# Fitting a nanobody to a helix, loop and strand of a DUF4279 protein

A surface that mixes nonpolar and polar groups poses a double problem: a binder must cover the former while replacing the hydrogen bonds that the latter made with water. The site studied here, on a DUF4279 domain-containing protein from Alteromonadales, ran from a methionine-bearing helix through a short loop to a strand carrying an aspartate. All structures and binding effects described below came from computational prediction, not from laboratory tests.

Target sequence: MACYLRVYGDDLNVIELLEAHNIKPSKIWKKGLPRFKSAPSKLNSNSGFNVLISGAEWDEFEKQKLDALKYLEEHKSTLSSIAMYSGVDSGYLDFGIEWRDVTVQCDSFPPNLIKLVGQIGFGIELSQYTPDEEDD

Starting nanobody: QVQLVESGGGLVQVGGSLRLSCVVSGSIFSLSIIGWYRQAPGKRREMVADINIADLTVYAGSVKGRFTISRDNAKKTSYLQMNNVKPEDTGVYYCRLNYGRPYWGQGTQVTVSS

A model of the two together, with the target as the first chain:
């Protein structure tokens, strides 16, 4: 599992945005289209895209952070422009990590990653997974 | 929590000027992308101008060269200077603060008359 960049907005023309920038998305969704085939009445409330930033596993959080930092440094200018594109409401880096069965789980981010994400205008999300919940 | 209050709207003649202000309550002003959007009757709300925390600005093509966005972090205030206004600039102007998600003001009406 992986680190993803997610960018979305209620009134975003996602195709126009992607054509205007050199970003290759992993997934695109559009407002008003079904979110899931199995529940076609559940419609997307916004439009957006994601990009796979790191394919590092849930137990490879340090590698996810290094890959993210490299990606943000390489694309800082483009991502800043995307964050200010008409209709973009939110941008997040989502890190998928393993839930460790401990009393207190501490997962930290280096200051340079935090600074860069904030300068671009994006946030950070941390998705915590247990191995059993995905098999059900 | 976070409140945005626009002011400075009103009636302006074609070719004239108007300055909009947005005062933001809360400590996140200097950490946010600040923008102005507008909505004409029967049309979608559209971005007019944005300014990020590094003072990089972006403008809609229809206002580039005529409108200027600025910010004063000490006053927690964003400004939109509207020069050489046109009839198509008529609409409700909304201040927008984006800090991981958007926050909107109530809007201020701008009406351009010939």
């Amino acid at each position: 599992m992986a680190c993803y960049l997610r960018v979305y907005g209620d009134d975003l023309n996602v195709i126009e945005l992607l054509e205007a920038h050199n970003i290759k998305p992993s997934k695109i969704w559009k407002k008003g289209l079904p979110r899931f085939k199995s529940a076609p009445s559940k419609l997307n409330s916004n439009s957006g895209f994601n990009v796979l930033i790191s394919g590092a596993e849930w137990d490879e959080f340090e590698k996810q952070k290094l890959d993210a930092l490299k990606y943000l440094e390489e694309h800082k200018s483009t991502l800043s422009s995307i964050a200010m594109y008409s209709g973009v409401d939110s941008g997040y880096l989502d890190f998928g990590i393993e839930w460790r069965d401990v009393t207190v789980q501490c997962d930290s981010f280096p200051p340079n990653l935090i600074k860069l994400v904030g300068q671009i205008g994006f946030g950070i999300e941390l998705s915590q997974y247990t191995p059993d919940e995905e098999d059900d | 929590q976070v409140q945005l209050v626009e002011s400075g709207g009103g009636l302006v003649q074609v070719g004239g000027s108007l300055r909009l202000s947005c005062v933001v309550s809360g400590s996140i002003f200097s950490l946010s992308i600040i923008g102005w959007y507008r909505q004409a009757p029967g049309k979608r709300r559209e971005m007019v101008a944005d300014i990020n925390i590094a003072d990089l600005t972006v403008y809609a093509g229809s206002v580039k060269g005529r409108f200027t966005i600025s910010r004063d972090n000490a006053k927690k205030t964003s400004y939109l200077q509207m020069n050489n206004v046109k009839p198509e600039d008529t609409g409700v102007y909304y201040c927008r603060l984006n800090y991981g998600r958007p926050y909107w003001g109530q809007g201020t009406q701008v009406t351009v008359s010939s």

Residues are numbered sequentially along each chain, not by an antibody scheme. At the start, the nanobody's CDR1 and CDR2 gathered mainly around target M84, its framework met the loop at target S86 and G87, and CDR3 lay along target V88 to Y92.

## Trial 1: I51T

The first mutation put threonine in place of CDR2 residue I51, which only grazed target M84. The variant's predicted affinity was lower than that of the starting design. No reliable binding pose emerged, and so slight a contact hardly explained the loss. The isoleucine may have supported the nanobody's own fold.

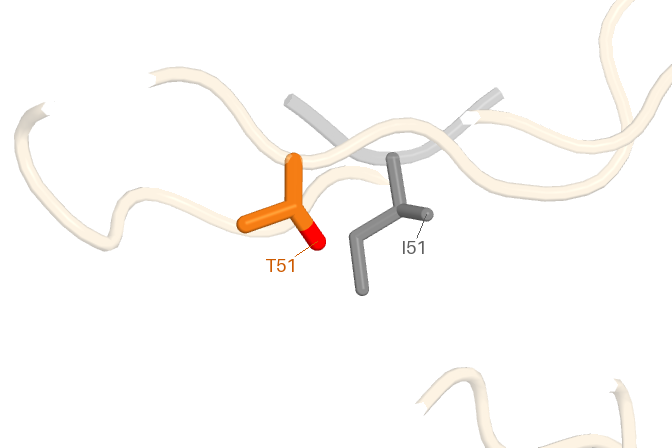
Close-up of I51T, with the old side chain gray and the new one orange; target residues, blue elsewhere, are too distant to be drawn. In every panel, a dashed line is a polar contact in that particular model; the text follows the consensus of the predictions, so the two can differ.

## Trial 2: I33P

In CDR1, I33 rested against target A83 and M84 and was changed to proline. The computed verdict on I33P was a loss of binding. The variant could not be placed on the target with confidence. Proline restricts the backbone and lacks an amide hydrogen, so it may have distorted CDR1 as well as removing a nonpolar contact.

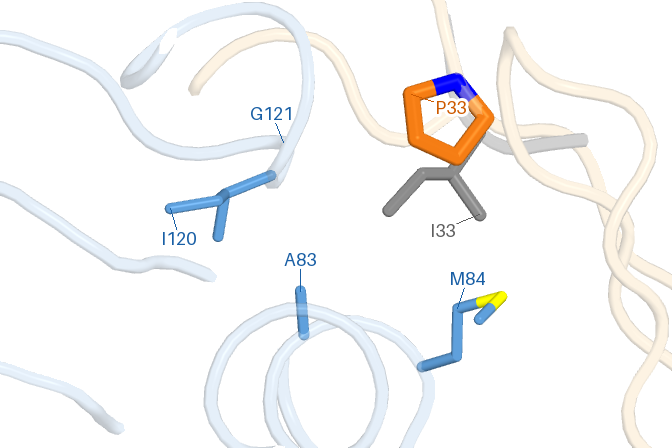
I33P, laid onto the earlier pose, with target A83, M84, I120 and G121.

## Trial 3: R96I

Isoleucine replaced CDR3 residue R96, which formed a salt bridge with target D89 and a hydrogen bond to the backbone of target V88. Modelled binding strength seemed lower than for the current lead, still the starting design. The pose became uncertain, plausibly because a hydrocarbon side chain could supply neither polar interaction.

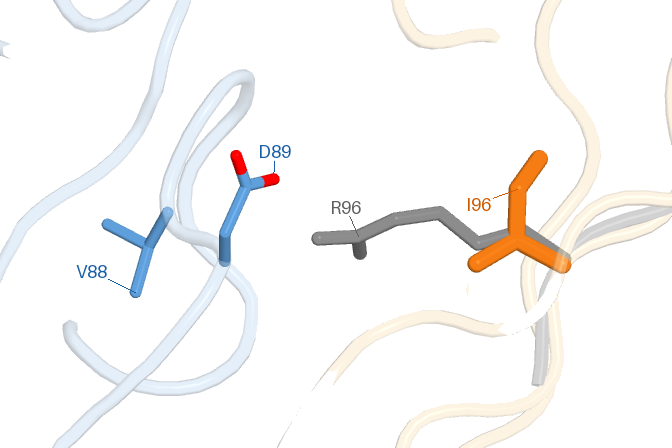
R96I, laid onto the earlier pose, with target V88 and D89.

## Trial 4: L56M

CDR2 residue L56, which lay against target M84, became methionine. This mutation appeared to help predicted binding greatly, and the variant became the current lead. M56 kept the contact with target M84 and also reached target S80. Its longer, unbranched side chain probably followed the helix surface better than leucine had.

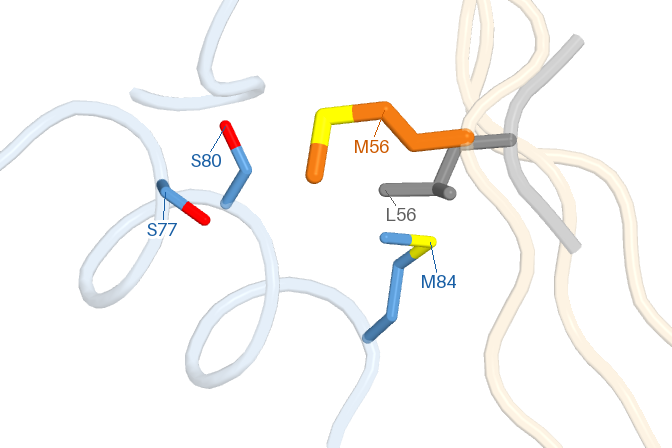
L56M with target S77, S80 and M84.

## Trial 5: V58L

Nearby in CDR2, V58 also touched target M84 and was lengthened to leucine. Seemingly, the variant's computed affinity was about the same as that of the current lead, and the mutation was not kept. L58 still contacted only M84 on the target, suggesting that its extra carbon had found nothing new to cover.

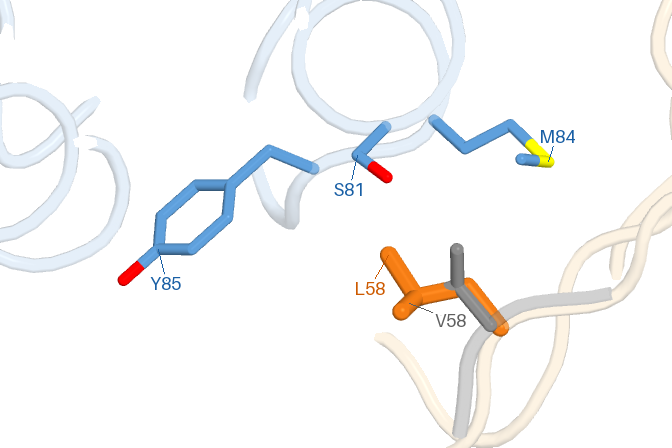
V58L with target S81, M84 and Y85.

## Trial 6: D50M and P102Y

Methionine replaced CDR2 residue D50, which sat against target M84, while tyrosine replaced CDR3 residue P102, which leaned on target D89. The prediction for the pair was a large loss of binding. No dependable pose was found. Either larger side chain might have crowded the interface, but their effects could not be separated.

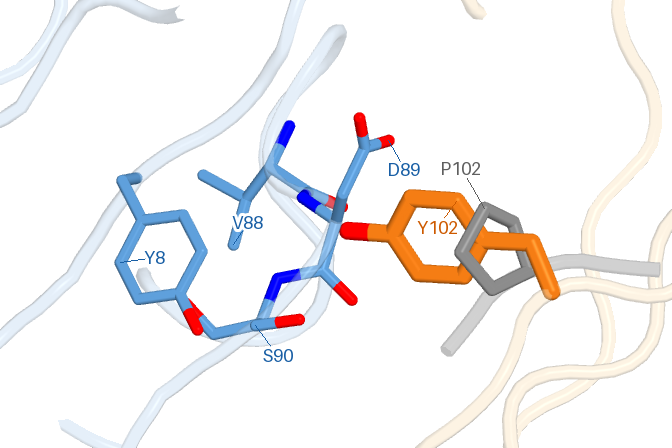
P102Y, laid onto the earlier pose, with target Y8, V88, D89 and S90.

## Trial 7: D50W

Binder D50, beside target M84, was next changed alone to tryptophan. Predicted binding strength fell far below that of the current lead. The model gave no convincing complex. Although tryptophan often pairs well with methionine, its rigid rings were probably too large for this space.

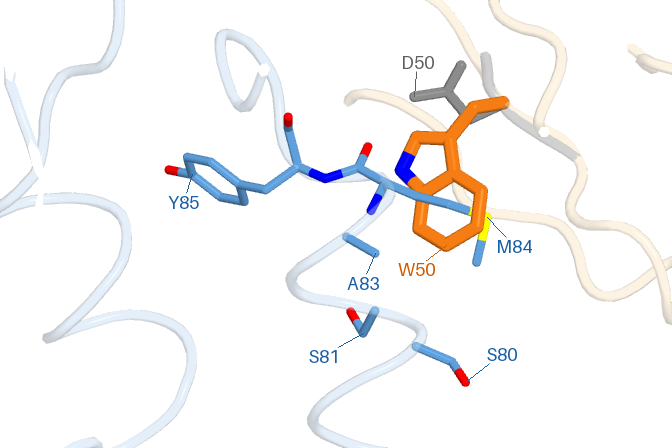
D50W, laid onto the earlier pose, with target S80, S81, A83, M84 and Y85.

## Trial 8: R96Y

Tyrosine took the place of binder R96, the partner of target D89 and the V88 backbone. In the model, R96Y seemed to hurt binding severely. Y96 merely brushed target V88, and both the salt bridge and the hydrogen bond were gone. A neutral ring apparently could not stand in for a flexible, positively charged side chain.

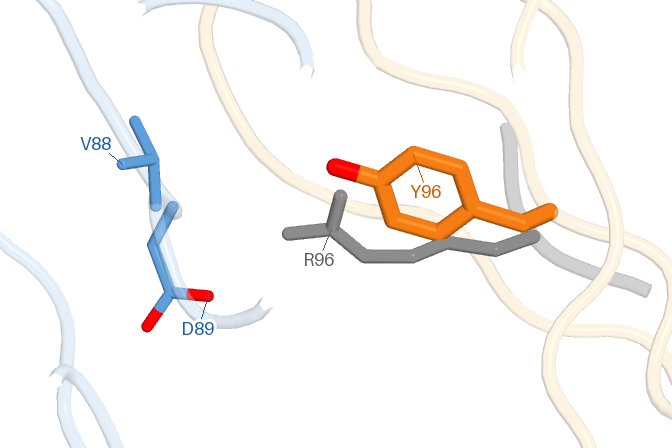
R96Y with target V88 and D89.

## Trial 9: A54E

CDR2 residue A54, which had no consistent contact with the target, became glutamate. The variant's expected affinity was higher than that of the current lead, so A54E was carried forward with L56M. E54 formed a salt bridge with target K76 and lay against target Q119. The gain likely came from extending the interface to a previously unused positive charge.

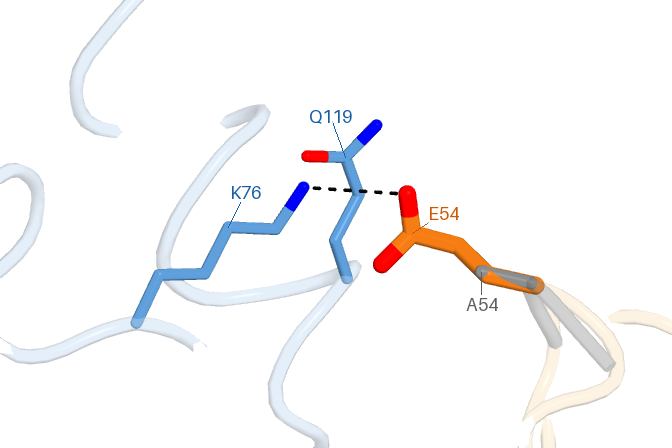
A54E with target K76 and Q119.

## Trial 10: N98Y

In CDR3, N98 was hydrogen-bonded to the backbone of target D89 and was mutated to tyrosine. The computed result was a large loss of binding. The variant had no well-defined pose. A short amide can approach a backbone closely, whereas an aromatic ring may have held the two surfaces apart.

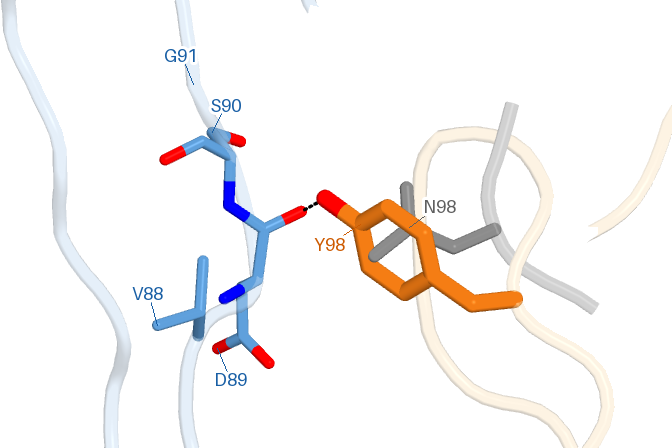
N98Y with target V88, D89, S90 and G91.

## Trial 11: V58A and N98K

Binder V58, in contact with target M84, was shortened to alanine, and binder N98, bonded to the target D89 backbone, became lysine. Modelled binding seemed weaker than for the current lead. A58 still touched target M84, while K98 hydrogen-bonded to the backbones of target A83 and V88 and rested against D89. These contacts did not readily explain the decline. Reduced nonpolar bulk, the lost D89 backbone bond or the cost of burying lysine could each have contributed.

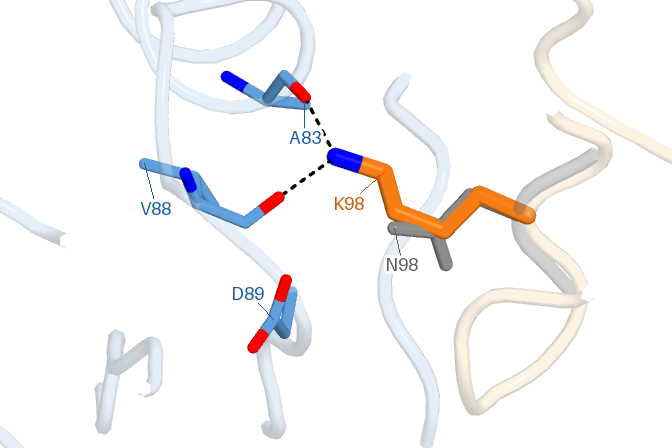
N98K with target A83, V88 and D89.

## Trial 12: D50S and V58L

Two binder neighbors of target M84 changed together, D50 to serine and V58 to leucine. The pair appeared to help predicted binding, and both joined L56M and A54E in the current lead. S50 stayed against target M84 and added a hydrogen bond to its backbone, while L58 covered target M84 and Y85. Binder N98 also gained a hydrogen bond to the target V88 backbone.

A small, neutral serine may have been easier to bury than aspartate, allowing a closer fit. V58L alone had made little difference in an earlier lead, but D50S was never tried alone, so the gain could have reflected either serine or the combination.

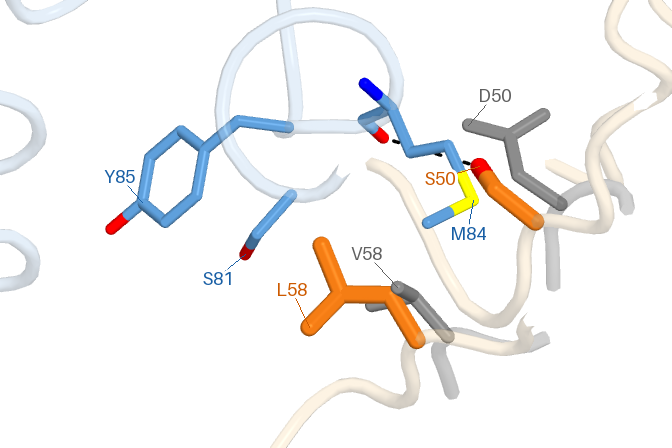
D50S and V58L with target S81, M84 and Y85.

## Trial 13: R96H

Histidine replaced binder R96, which still engaged target D89 and the V88 backbone. The variant's predicted affinity was far lower than that of the current lead. H96 made a hydrogen bond to target D89, but neither the salt bridge nor the backbone bond survived. Binder M56 also lost a contact with target S81, and binder N98 its bond to target V88. Shorter and mostly uncharged, histidine probably anchored CDR3 poorly, loosening the wider interface.

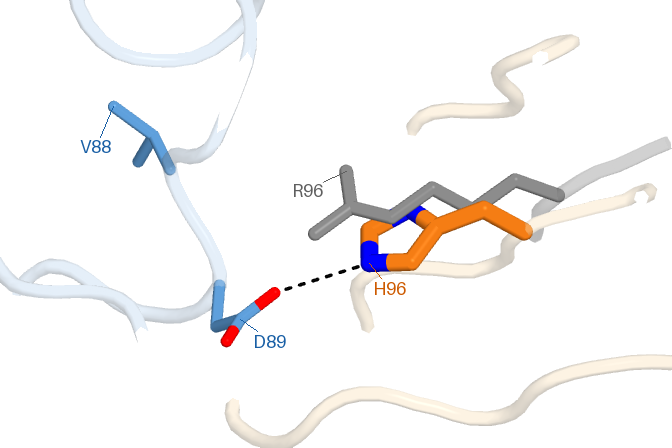
R96H with target V88 and D89.

## Trial 14: G100R

CDR3 residue G100, whose backbone hydrogen-bonded to target S90, was changed to arginine. The modelled effect on binding was a loss. R100 barely reached target D89 and the S90 bond disappeared, although binder E54 gained a hydrogen bond to target Q119. Glycine may have allowed a backbone shape or a close approach that arginine could not match.

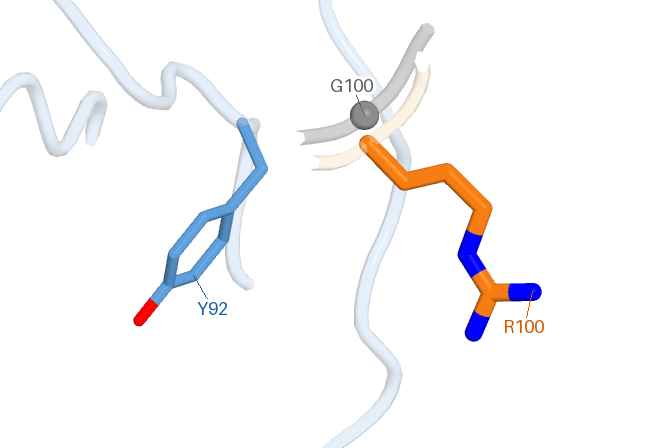
G100R with target Y92.

## Trial 15: N98G

Binder N98, by now bonded to the backbones of target V88 and D89, was reduced to glycine. Computed binding strength was far lower than for the current lead. No trustworthy pose remained. Removing the amide presumably cost its hydrogen bonds and may have left CDR3 more mobile.

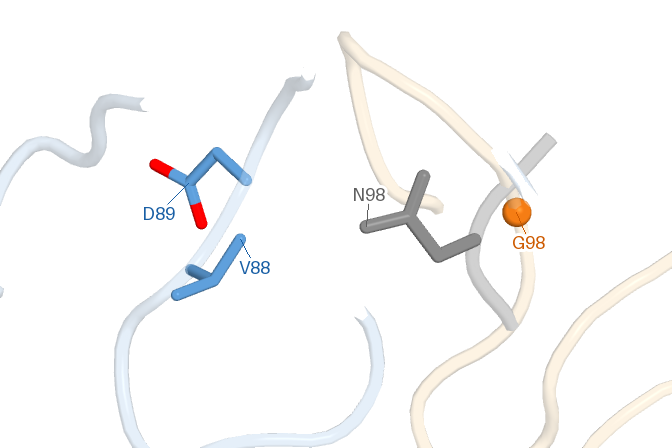
N98G, laid onto the earlier pose, with target V88 and D89.

## Trial 16: L58T

Threonine replaced binder L58, which lay across target M84 and Y85. By prediction, L58T hurt binding greatly. The variant's placement on the target was uncertain. The shorter side chain probably gave up nonpolar contact while bringing a hydroxyl into a patch better suited to hydrocarbon.

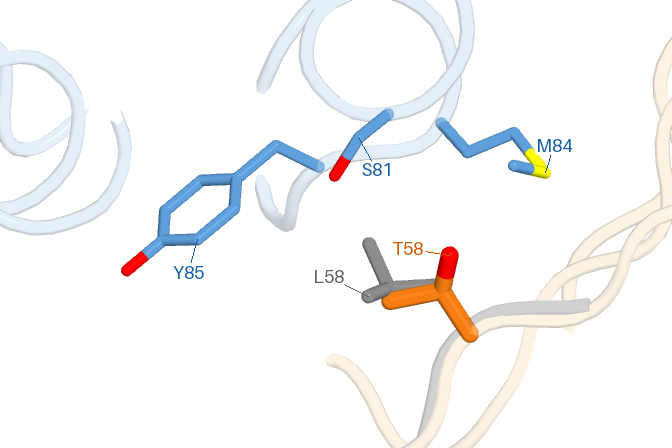
L58T, laid onto the earlier pose, with target S81, M84 and Y85.

## The resulting design and what the site favored

The best design was that of trial 12, carrying D50S, A54E, L56M and V58L, all in CDR2. It was predicted to bind far better than the starting nanobody, with a confidently modelled interface.

Final sequence: QVQLVESGGGLVQVGGSLRLSCVVSGSIFSLSIIGWYRQAPGKRREMVASINIEDMTLYAGSVKGRFTISRDNAKKTSYLQMNNVKPEDTGVYYCRLNYGRPYWGQGTQVTVSS

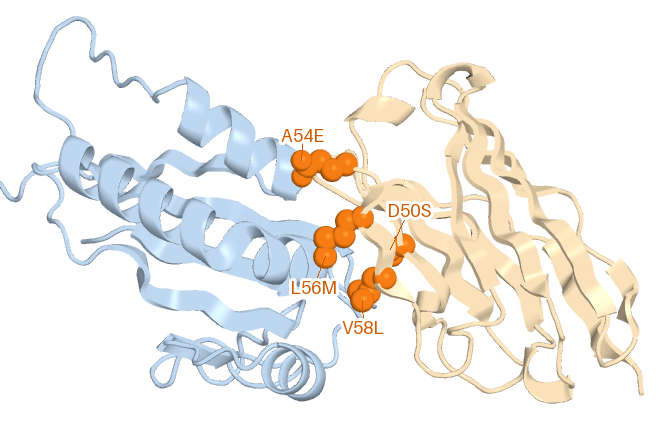
The final complex, with the target pale blue, the binder pale orange and the side chains that differ from the start as orange spheres.

Around target M84, the predictions favored a close, largely nonpolar cover from the binder: isoleucine at 33, flexible methionine at 56, and leucine at 58 paired with a small hydrogen-bonding serine at 50. Glutamate at 54 added a charge partner for target K76. Binder Y37, M47, N52 and I53 also made contacts but were never varied.

Along the target's loop and strand, the predictions favored keeping the original CDR3 chemistry: arginine at 96 for target D89 and the V88 backbone, asparagine at 98 for backbone hydrogen bonds, and glycine at 100 beside target S90. They disfavored every replacement tried at those positions, as well as proline at 33, great bulk at 50, and threonine in place of the nonpolar residues at 51 and 58.